# Fitting a nanobody to ribosomal protein uL24

How does a binder grip a surface where greasy side chains lie among positive charges? This site on bacterial uL24, a protein of the large ribosomal subunit, mixes methionine, isoleucine and valine with several lysines and an arginine. A partner must cover the nonpolar parts while accommodating charged groups that need water or another polar companion.

Target sequence: MAKVHVRKKDTVMIISGKDKGKTGEVLAVMPKVSKVLVSGINIVSKHQKPNKQNMEGGIIRKEAAIYSSKVMLYCEKCKSVTRISHKILEDGTKVRVCKKCGETL

Starting nanobody (VHH): QVQLAESGGGLVQPGGSLRLSCSASGGFDDLLSMGWYRQAPGKQRELVASINMLVPGVTNYADSVKGRFTISRDNVEKRVYLEMNNLKPEDTAVYYCNAERGFDDYWGQGTQVTVSS

Numbering runs sequentially along each chain and follows no antibody scheme. All structures and binding changes here come from computation, with nothing measured in the laboratory.

At the start, the nanobody's Leu32 in CDR1 rests on target Ile15 and Val81. CDR2 lies across target Met13, Lys20, Gly21 and Lys79, while CDR3 reaches target His5, Met72, Arg83 and Lys100. Each step mutates the nanobody and is judged against the baseline, the best design up to that point.

## 1. Val58 to Ala and Asp105 to Glu

Mutating Val58 to Ala in CDR2 and Asp105 to Glu in CDR3 is predicted to stabilize the complex. Ala58 only grazes target Lys79, where valine packed, and Glu105 gives up aspartate's salt bridge to target Arg83. Elsewhere, the binder's Phe103 gains target Ser69, while its Leu54 and Val55 each lose a contact. These changes do not readily explain the gain, and neither mutation can be credited alone. Both enter the baseline.

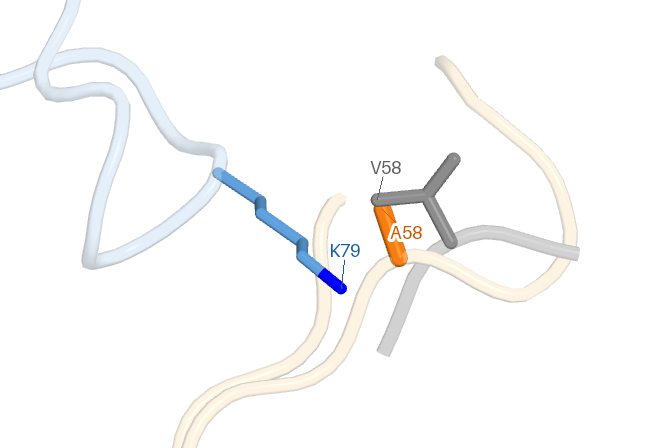
Val58 to Ala beside target Lys79, with the old side chain gray, the new one orange and target residues blue. In every panel, a dashed line is a polar contact in that particular model; some don't hold up in repeat predictions, and the text doesn't count them.

## 2. Leu32 to Gly

With Leu32 changed to Gly, the modelled interface deteriorates. Leucine covered target Ile15 and Val81, whereas glycine makes no lasting contact. Removing the side chain probably leaves this nonpolar patch poorly covered and may loosen CDR1, so Leu32 stays.

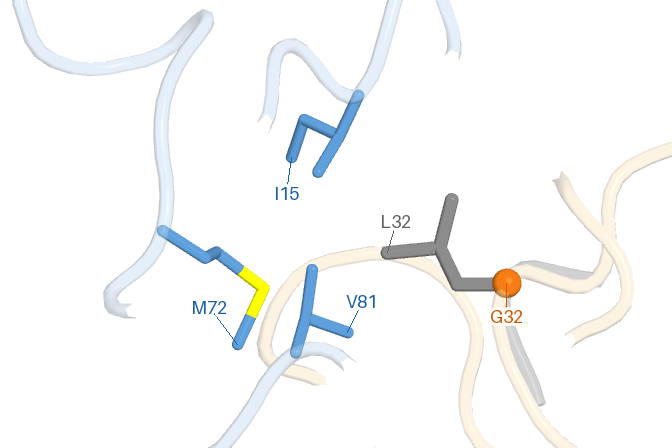
Leu32 to Gly, with target Ile15, Met72 and Val81.

## 3. Leu32 to Ile and Gly102 to Glu

Leu32 to Ile, together with Gly102 to Glu in CDR3, brings a large predicted loss. Ile32 keeps leucine's partners and adds target Met72, and Glu102 presses on target Ile15, which glycine only brushed. Meanwhile, the binder's Phe103 loses target His5 and Met72. A carboxylate crowding a nonpolar patch is a plausible cause, though the two mutations cannot be separated. Neither is kept.

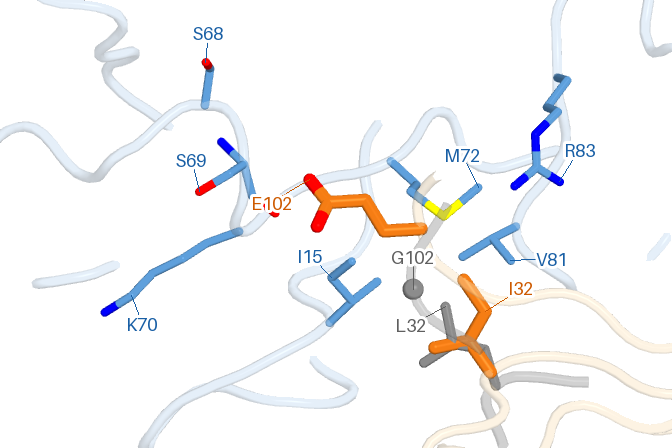
Leu32 to Ile and Gly102 to Glu, with target residues including Ile15, Met72, Val81 and Arg83.

## 4. Asp104 to Glu

Changing Asp104 to Glu in CDR3 leaves predicted affinity about the same. Both acids sit at the fringe of target Arg83, and the extra methylene creates no firm contact. The baseline keeps Asp104.

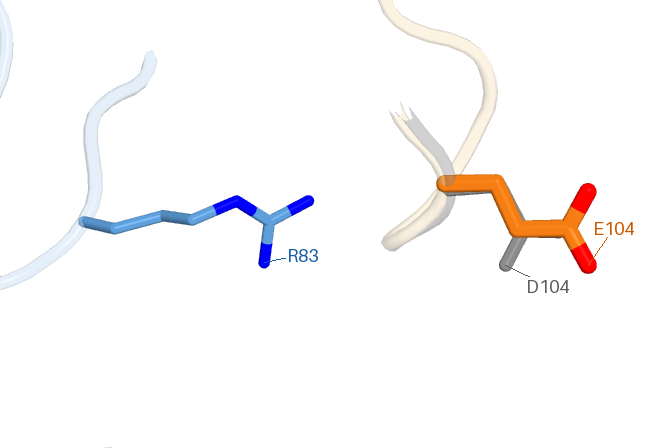
Asp104 to Glu near target Arg83.

## 5. Asp104 to Ser

Asp104 to Ser makes no appreciable difference to the modelled interface. Serine, like aspartate, only skims target Arg83. Since the charge can go without evident cost, this position probably contributes little despite the nearby arginine. The baseline is unchanged.

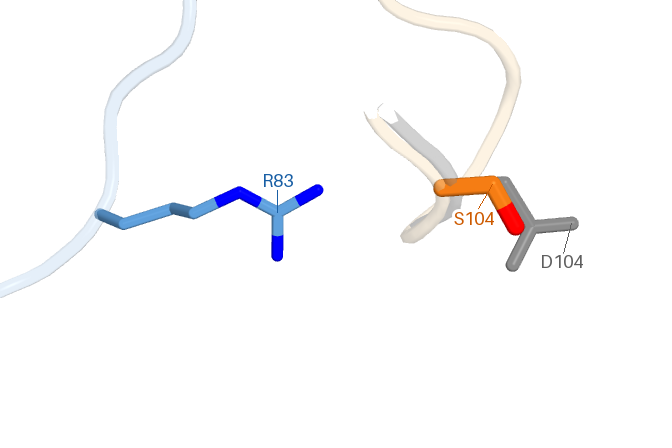
Ser replacing Asp104, with target Arg83.

## 6. Ser50 to Ile

Replacing Ser50 with Ile in CDR2 is expected to enhance affinity. Serine scarcely reached target Cys78, whereas isoleucine nestles against target Ser80 and Lys100. The binder's framework residue Asn60 also gains contact with target Lys77, including a hydrogen bond to its backbone. Lysine has a long hydrocarbon stem, so a nonpolar neighbour can suit it, and isoleucine likely fills space that serine left open. Ile50 joins the baseline.

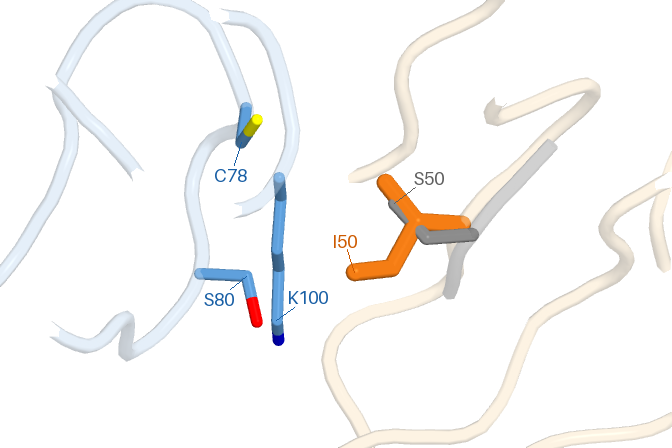
Ser50 to Ile, with target Cys78, Ser80 and Lys100.

## 7. Val55 to Ser

Val55 to Ser in CDR2 is predicted to destabilize the complex. Valine lightly touches target Met13 and Gly21, and serine holds no stable contact. Even glancing nonpolar cover may help here, or valine may support the loop's shape. Val55 is retained.

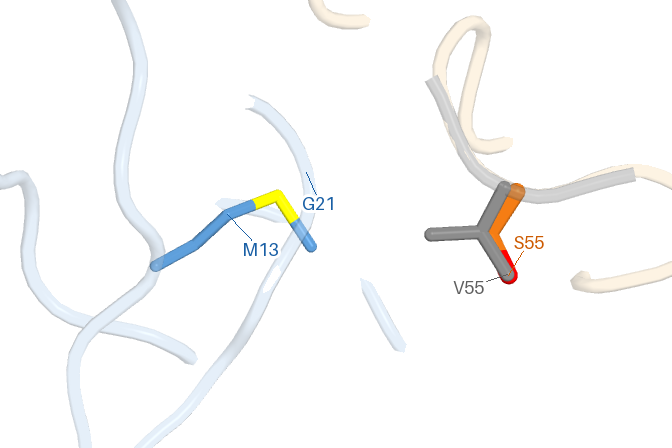
Val55 to Ser, with target Met13 and Gly21.

## 8. Leu32 to Glu

When Leu32 becomes Glu, the modelled interface deteriorates sharply. Glutamate still meets target Ile15 but loses Val81, and the binder's Phe103 comes away from that same Ile15. A new hydrogen bond from binder Ser33 to target Ser80 does not compensate. The likely cost is stripping water from a charge beside nonpolar side chains. The mutation is dropped.

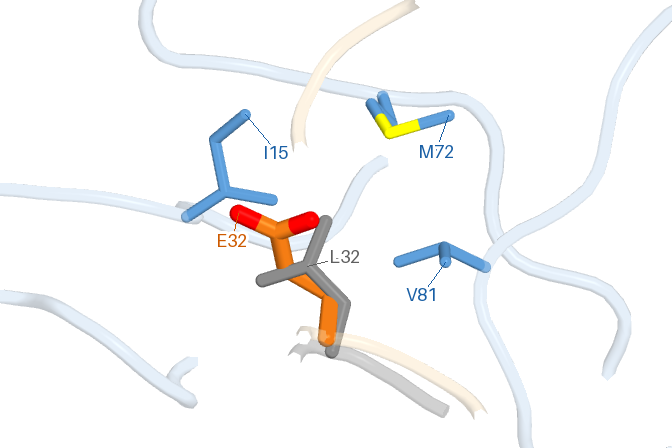
Leu32 to Glu, with target Ile15, Met72 and Val81.

## 9. Leu32 to Arg and Leu54 to Val

Combining Leu32 to Arg with Leu54 to Val in CDR2 is expected to reduce affinity greatly. In the baseline, Leu32 covers target Ile15 and Val81, and Leu54 lies against target Lys20 and Gly21. The mutant cannot be placed reliably, so its contacts offer no explanation. Arginine may suit the nonpolar patch poorly, or valine may be too short. Both leucines remain.

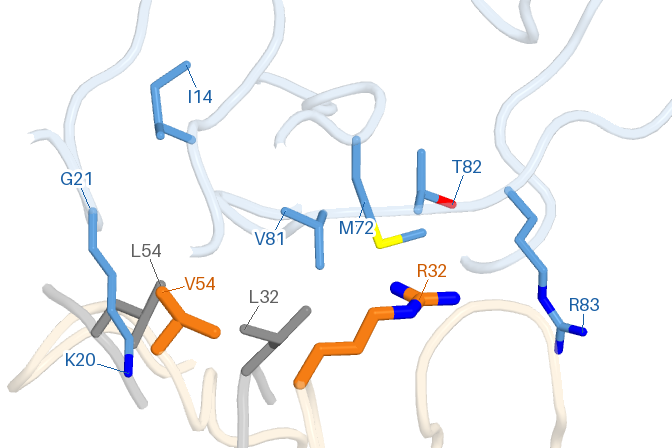
Leu32 to Arg and Leu54 to Val, with target residues including Lys20, Gly21, Met72 and Val81.

## 10. Phe103 to Gln and Glu105 to Trp

Phe103 to Gln and Glu105 to Trp, both in CDR3, are predicted to destabilize the complex severely. Gln103 preserves the backbone hydrogen bond to target Arg83 but loses the ring's packing against target His5, Ile15, Ser69 and Met72. Trp105 reaches target Lys100, where glutamate had no persistent contact. Losing the broad aromatic surface seems the likelier cause, although the pairing leaves this unproven. Neither carries forward.

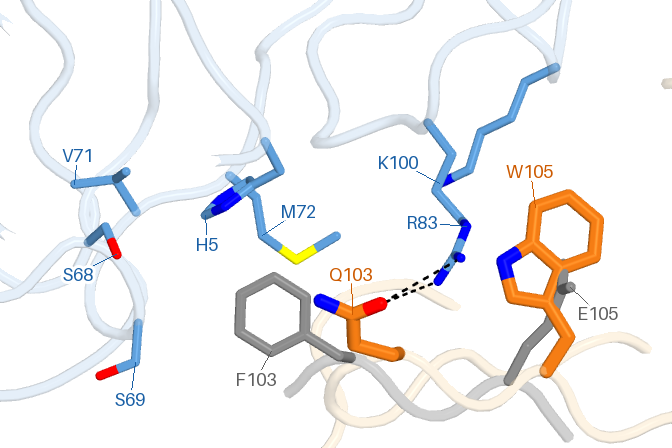
Phe103 to Gln and Glu105 to Trp, with target residues including His5, Ser69, Met72, Arg83 and Lys100.

## 11. Leu54 to Asp

A large predicted loss follows from mutating Leu54 to Asp. Aspartate keeps contact with target Lys20 and Gly21 and even forms a salt bridge with that lysine. An ion pair must repay the cost of taking both charges partly out of water, and this one apparently cannot replace leucine's nonpolar cover. Leu54 stays.

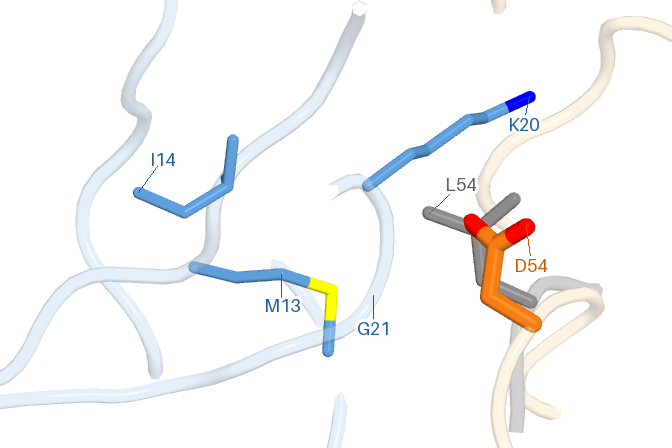
Leu54 to Asp, with target Met13, Ile14, Lys20 and Gly21.

## 12. Leu54 to Tyr and Ala58 to Phe

Mutating Leu54 to Tyr and Ala58 to Phe is expected to reduce affinity substantially. Leu54 lay on target Lys20 and Gly21, and in this baseline Ala58 rests against target Lys79. No trustworthy arrangement emerges for the mutant. Two rings may overcrowd CDR2, but that is conjecture, and both are discarded.

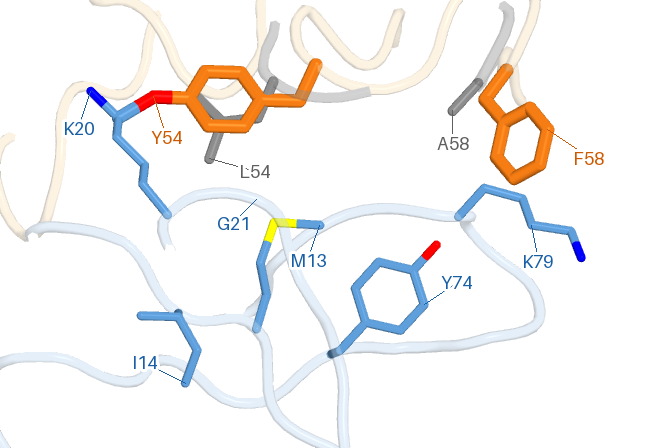
Leu54 to Tyr and Ala58 to Phe, with target residues including Lys20, Gly21, Tyr74 and Lys79.

## 13. Leu32 to Met and Leu54 to Trp

With Leu32 to Met and Leu54 to Trp, the modelled interface deteriorates. Both keep the old contacts, with Met32 adding target Met72, and Trp54 adding target Met13 and Ile15. The contacts do not account for the loss, a reminder that touching more residues need not mean fitting better. The baseline stands.

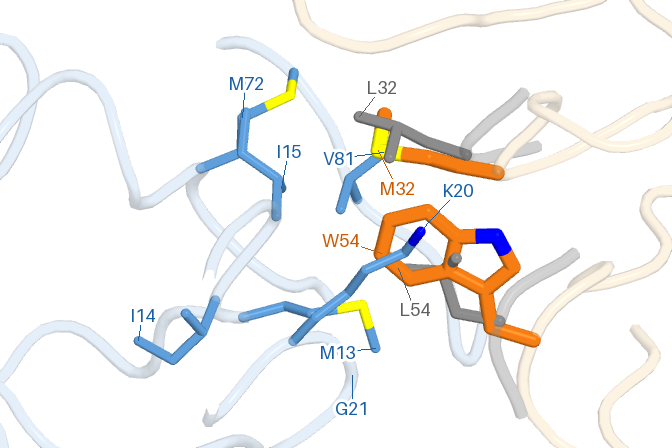
Leu54 to Trp and Leu32 to Met, with target residues including Met13, Ile15, Lys20, Met72 and Val81.

## 14. Leu32 to Thr

Leu32 to Thr is predicted to leave the complex about as stable as before. Threonine keeps target Ile15 and loses Val81, while the binder's Leu54 shifts toward target Met13 and Ile15. Contact with Val81 therefore seems dispensable, and a small uncharged side chain with a methyl group may suffice. With no clear gain, Leu32 remains.

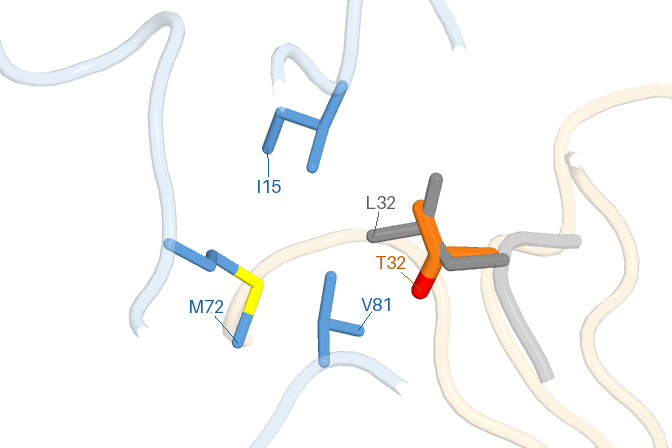
Leu32 to Thr, with target Ile15, Met72 and Val81.

## 15. Asn52 to Asp and Asp104 to Thr

Asn52 to Asp in CDR2, paired with Asp104 to Thr, gives a steep predicted loss. Asn52 hydrogen-bonds to the backbone of target Lys79, while Asp104 is marginal to target Arg83. The mutant's placement is too uncertain to read contacts from. Because position 104 tolerated other mutations, suspicion falls on Asp52, which lacks asparagine's hydrogen-bond donor, but this step does not isolate it. Neither is adopted.

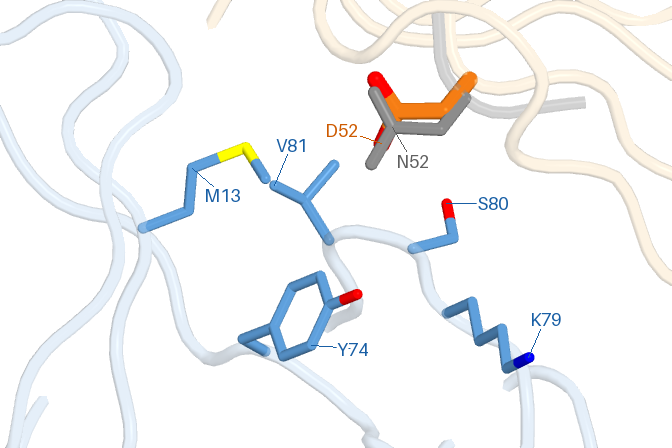
Asn52 to Asp, with target residues including Tyr74, Lys79, Ser80 and Val81.

## 16. Asn52 to Lys

Asn52 to Lys is predicted to destabilize the complex strongly. The amide that bonded to the backbone of target Lys79 is gone, and again no dependable binding mode appears. Lysine can donate hydrogen bonds, but is probably too long for this one and brings positive charge to a lysine-rich surface. Asn52 is kept.

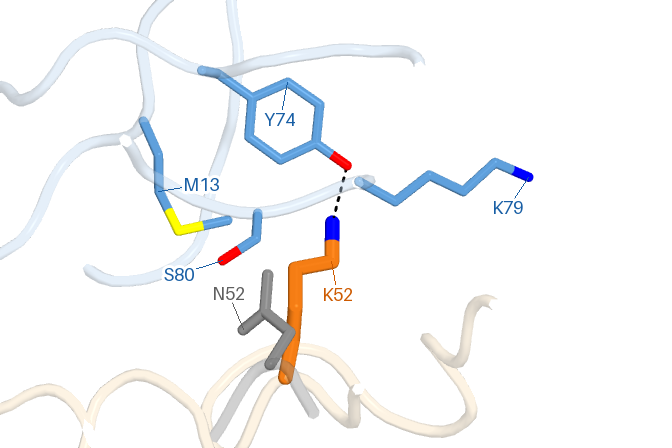
Asn52 to Lys, with target Met13, Tyr74, Lys79 and Ser80.

## 17. Leu32 to Asp

Mutating Leu32 to Asp is expected to reduce affinity. Aspartate holds target Ile15 and loses Val81, with the same surrounding shifts that threonine produced. Since threonine was tolerated, the contacts cannot explain the difference, and charge beside a nonpolar patch is the likelier reason. The baseline keeps leucine.

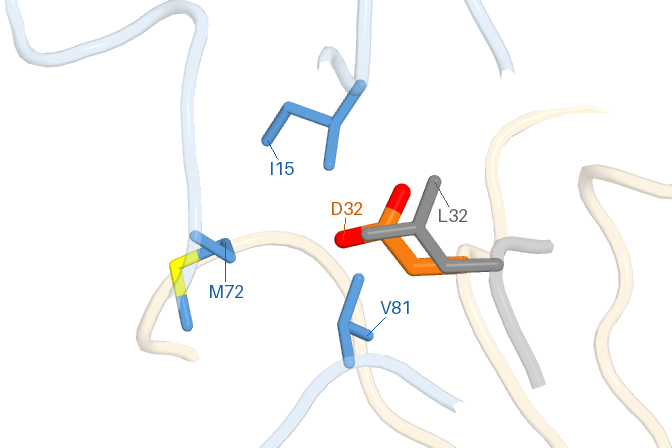
Leu32 to Asp, with target Ile15, Met72 and Val81.

## 18. Ile50 to His

Ile50 to His yields a predicted loss. Histidine stays against target Ser80 and hydrogen-bonds to both it and target Lys100. However, binder Leu47 loses its contact with that lysine, and binder Asn60 loses target Lys77, backbone hydrogen bond included. The new polar bonds apparently do not repay the disturbed packing, so Ile50 stays.

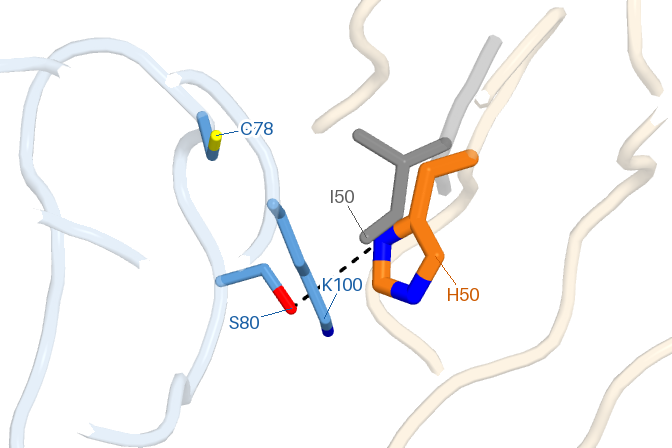
Ile50 to His, with target Cys78, Ser80 and Lys100.

## What this target wants from a binder

The best design is the baseline from step 6, carrying Ser50 to Ile, Val58 to Ala and Asp105 to Glu. It is predicted to bind much more strongly than the starting nanobody, with moderate confidence in the modelled interface.

Final sequence: QVQLAESGGGLVQPGGSLRLSCSASGGFDDLLSMGWYRQAPGKQRELVAIINMLVPGATNYADSVKGRFTISRDNVEKRVYLEMNNLKPEDTAVYYCNAERGFDEYWGQGTQVTVSS

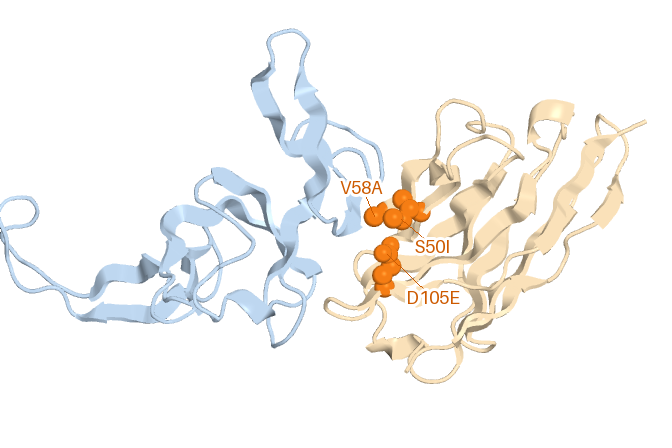
The final complex, with the target pale blue, the binder pale orange and the side chains that differ from the start as orange spheres.

The predictions favor well-fitted nonpolar side chains: Ile50 against target Ser80 and Lys100, Leu54 over target Lys20 and Gly21, and Val55 beside it. Position 32, over target Ile15, suits leucine and tolerates threonine. Phe103 spans target His5, Ile15, Ser69 and Met72 and seems worth preserving, although it was never mutated alone.

Among polar contacts, the favored design has Asn52 and Asn60 bonding to the target backbone at Lys79 and Lys77. Its Glu100, never varied, forms salt bridges with target Arg83 and Lys100. Position 104 appears permissive.

The predictions argue against glycine or acids at binder position 32, aspartate at 54, serine at 55, histidine at 50 and lysine at 52. Larger rings at 54 also fared poorly, though only in combinations. Despite this target's many positive charges, the models favor keeping nonpolar packing over trading it for an extra salt bridge or hydrogen bond.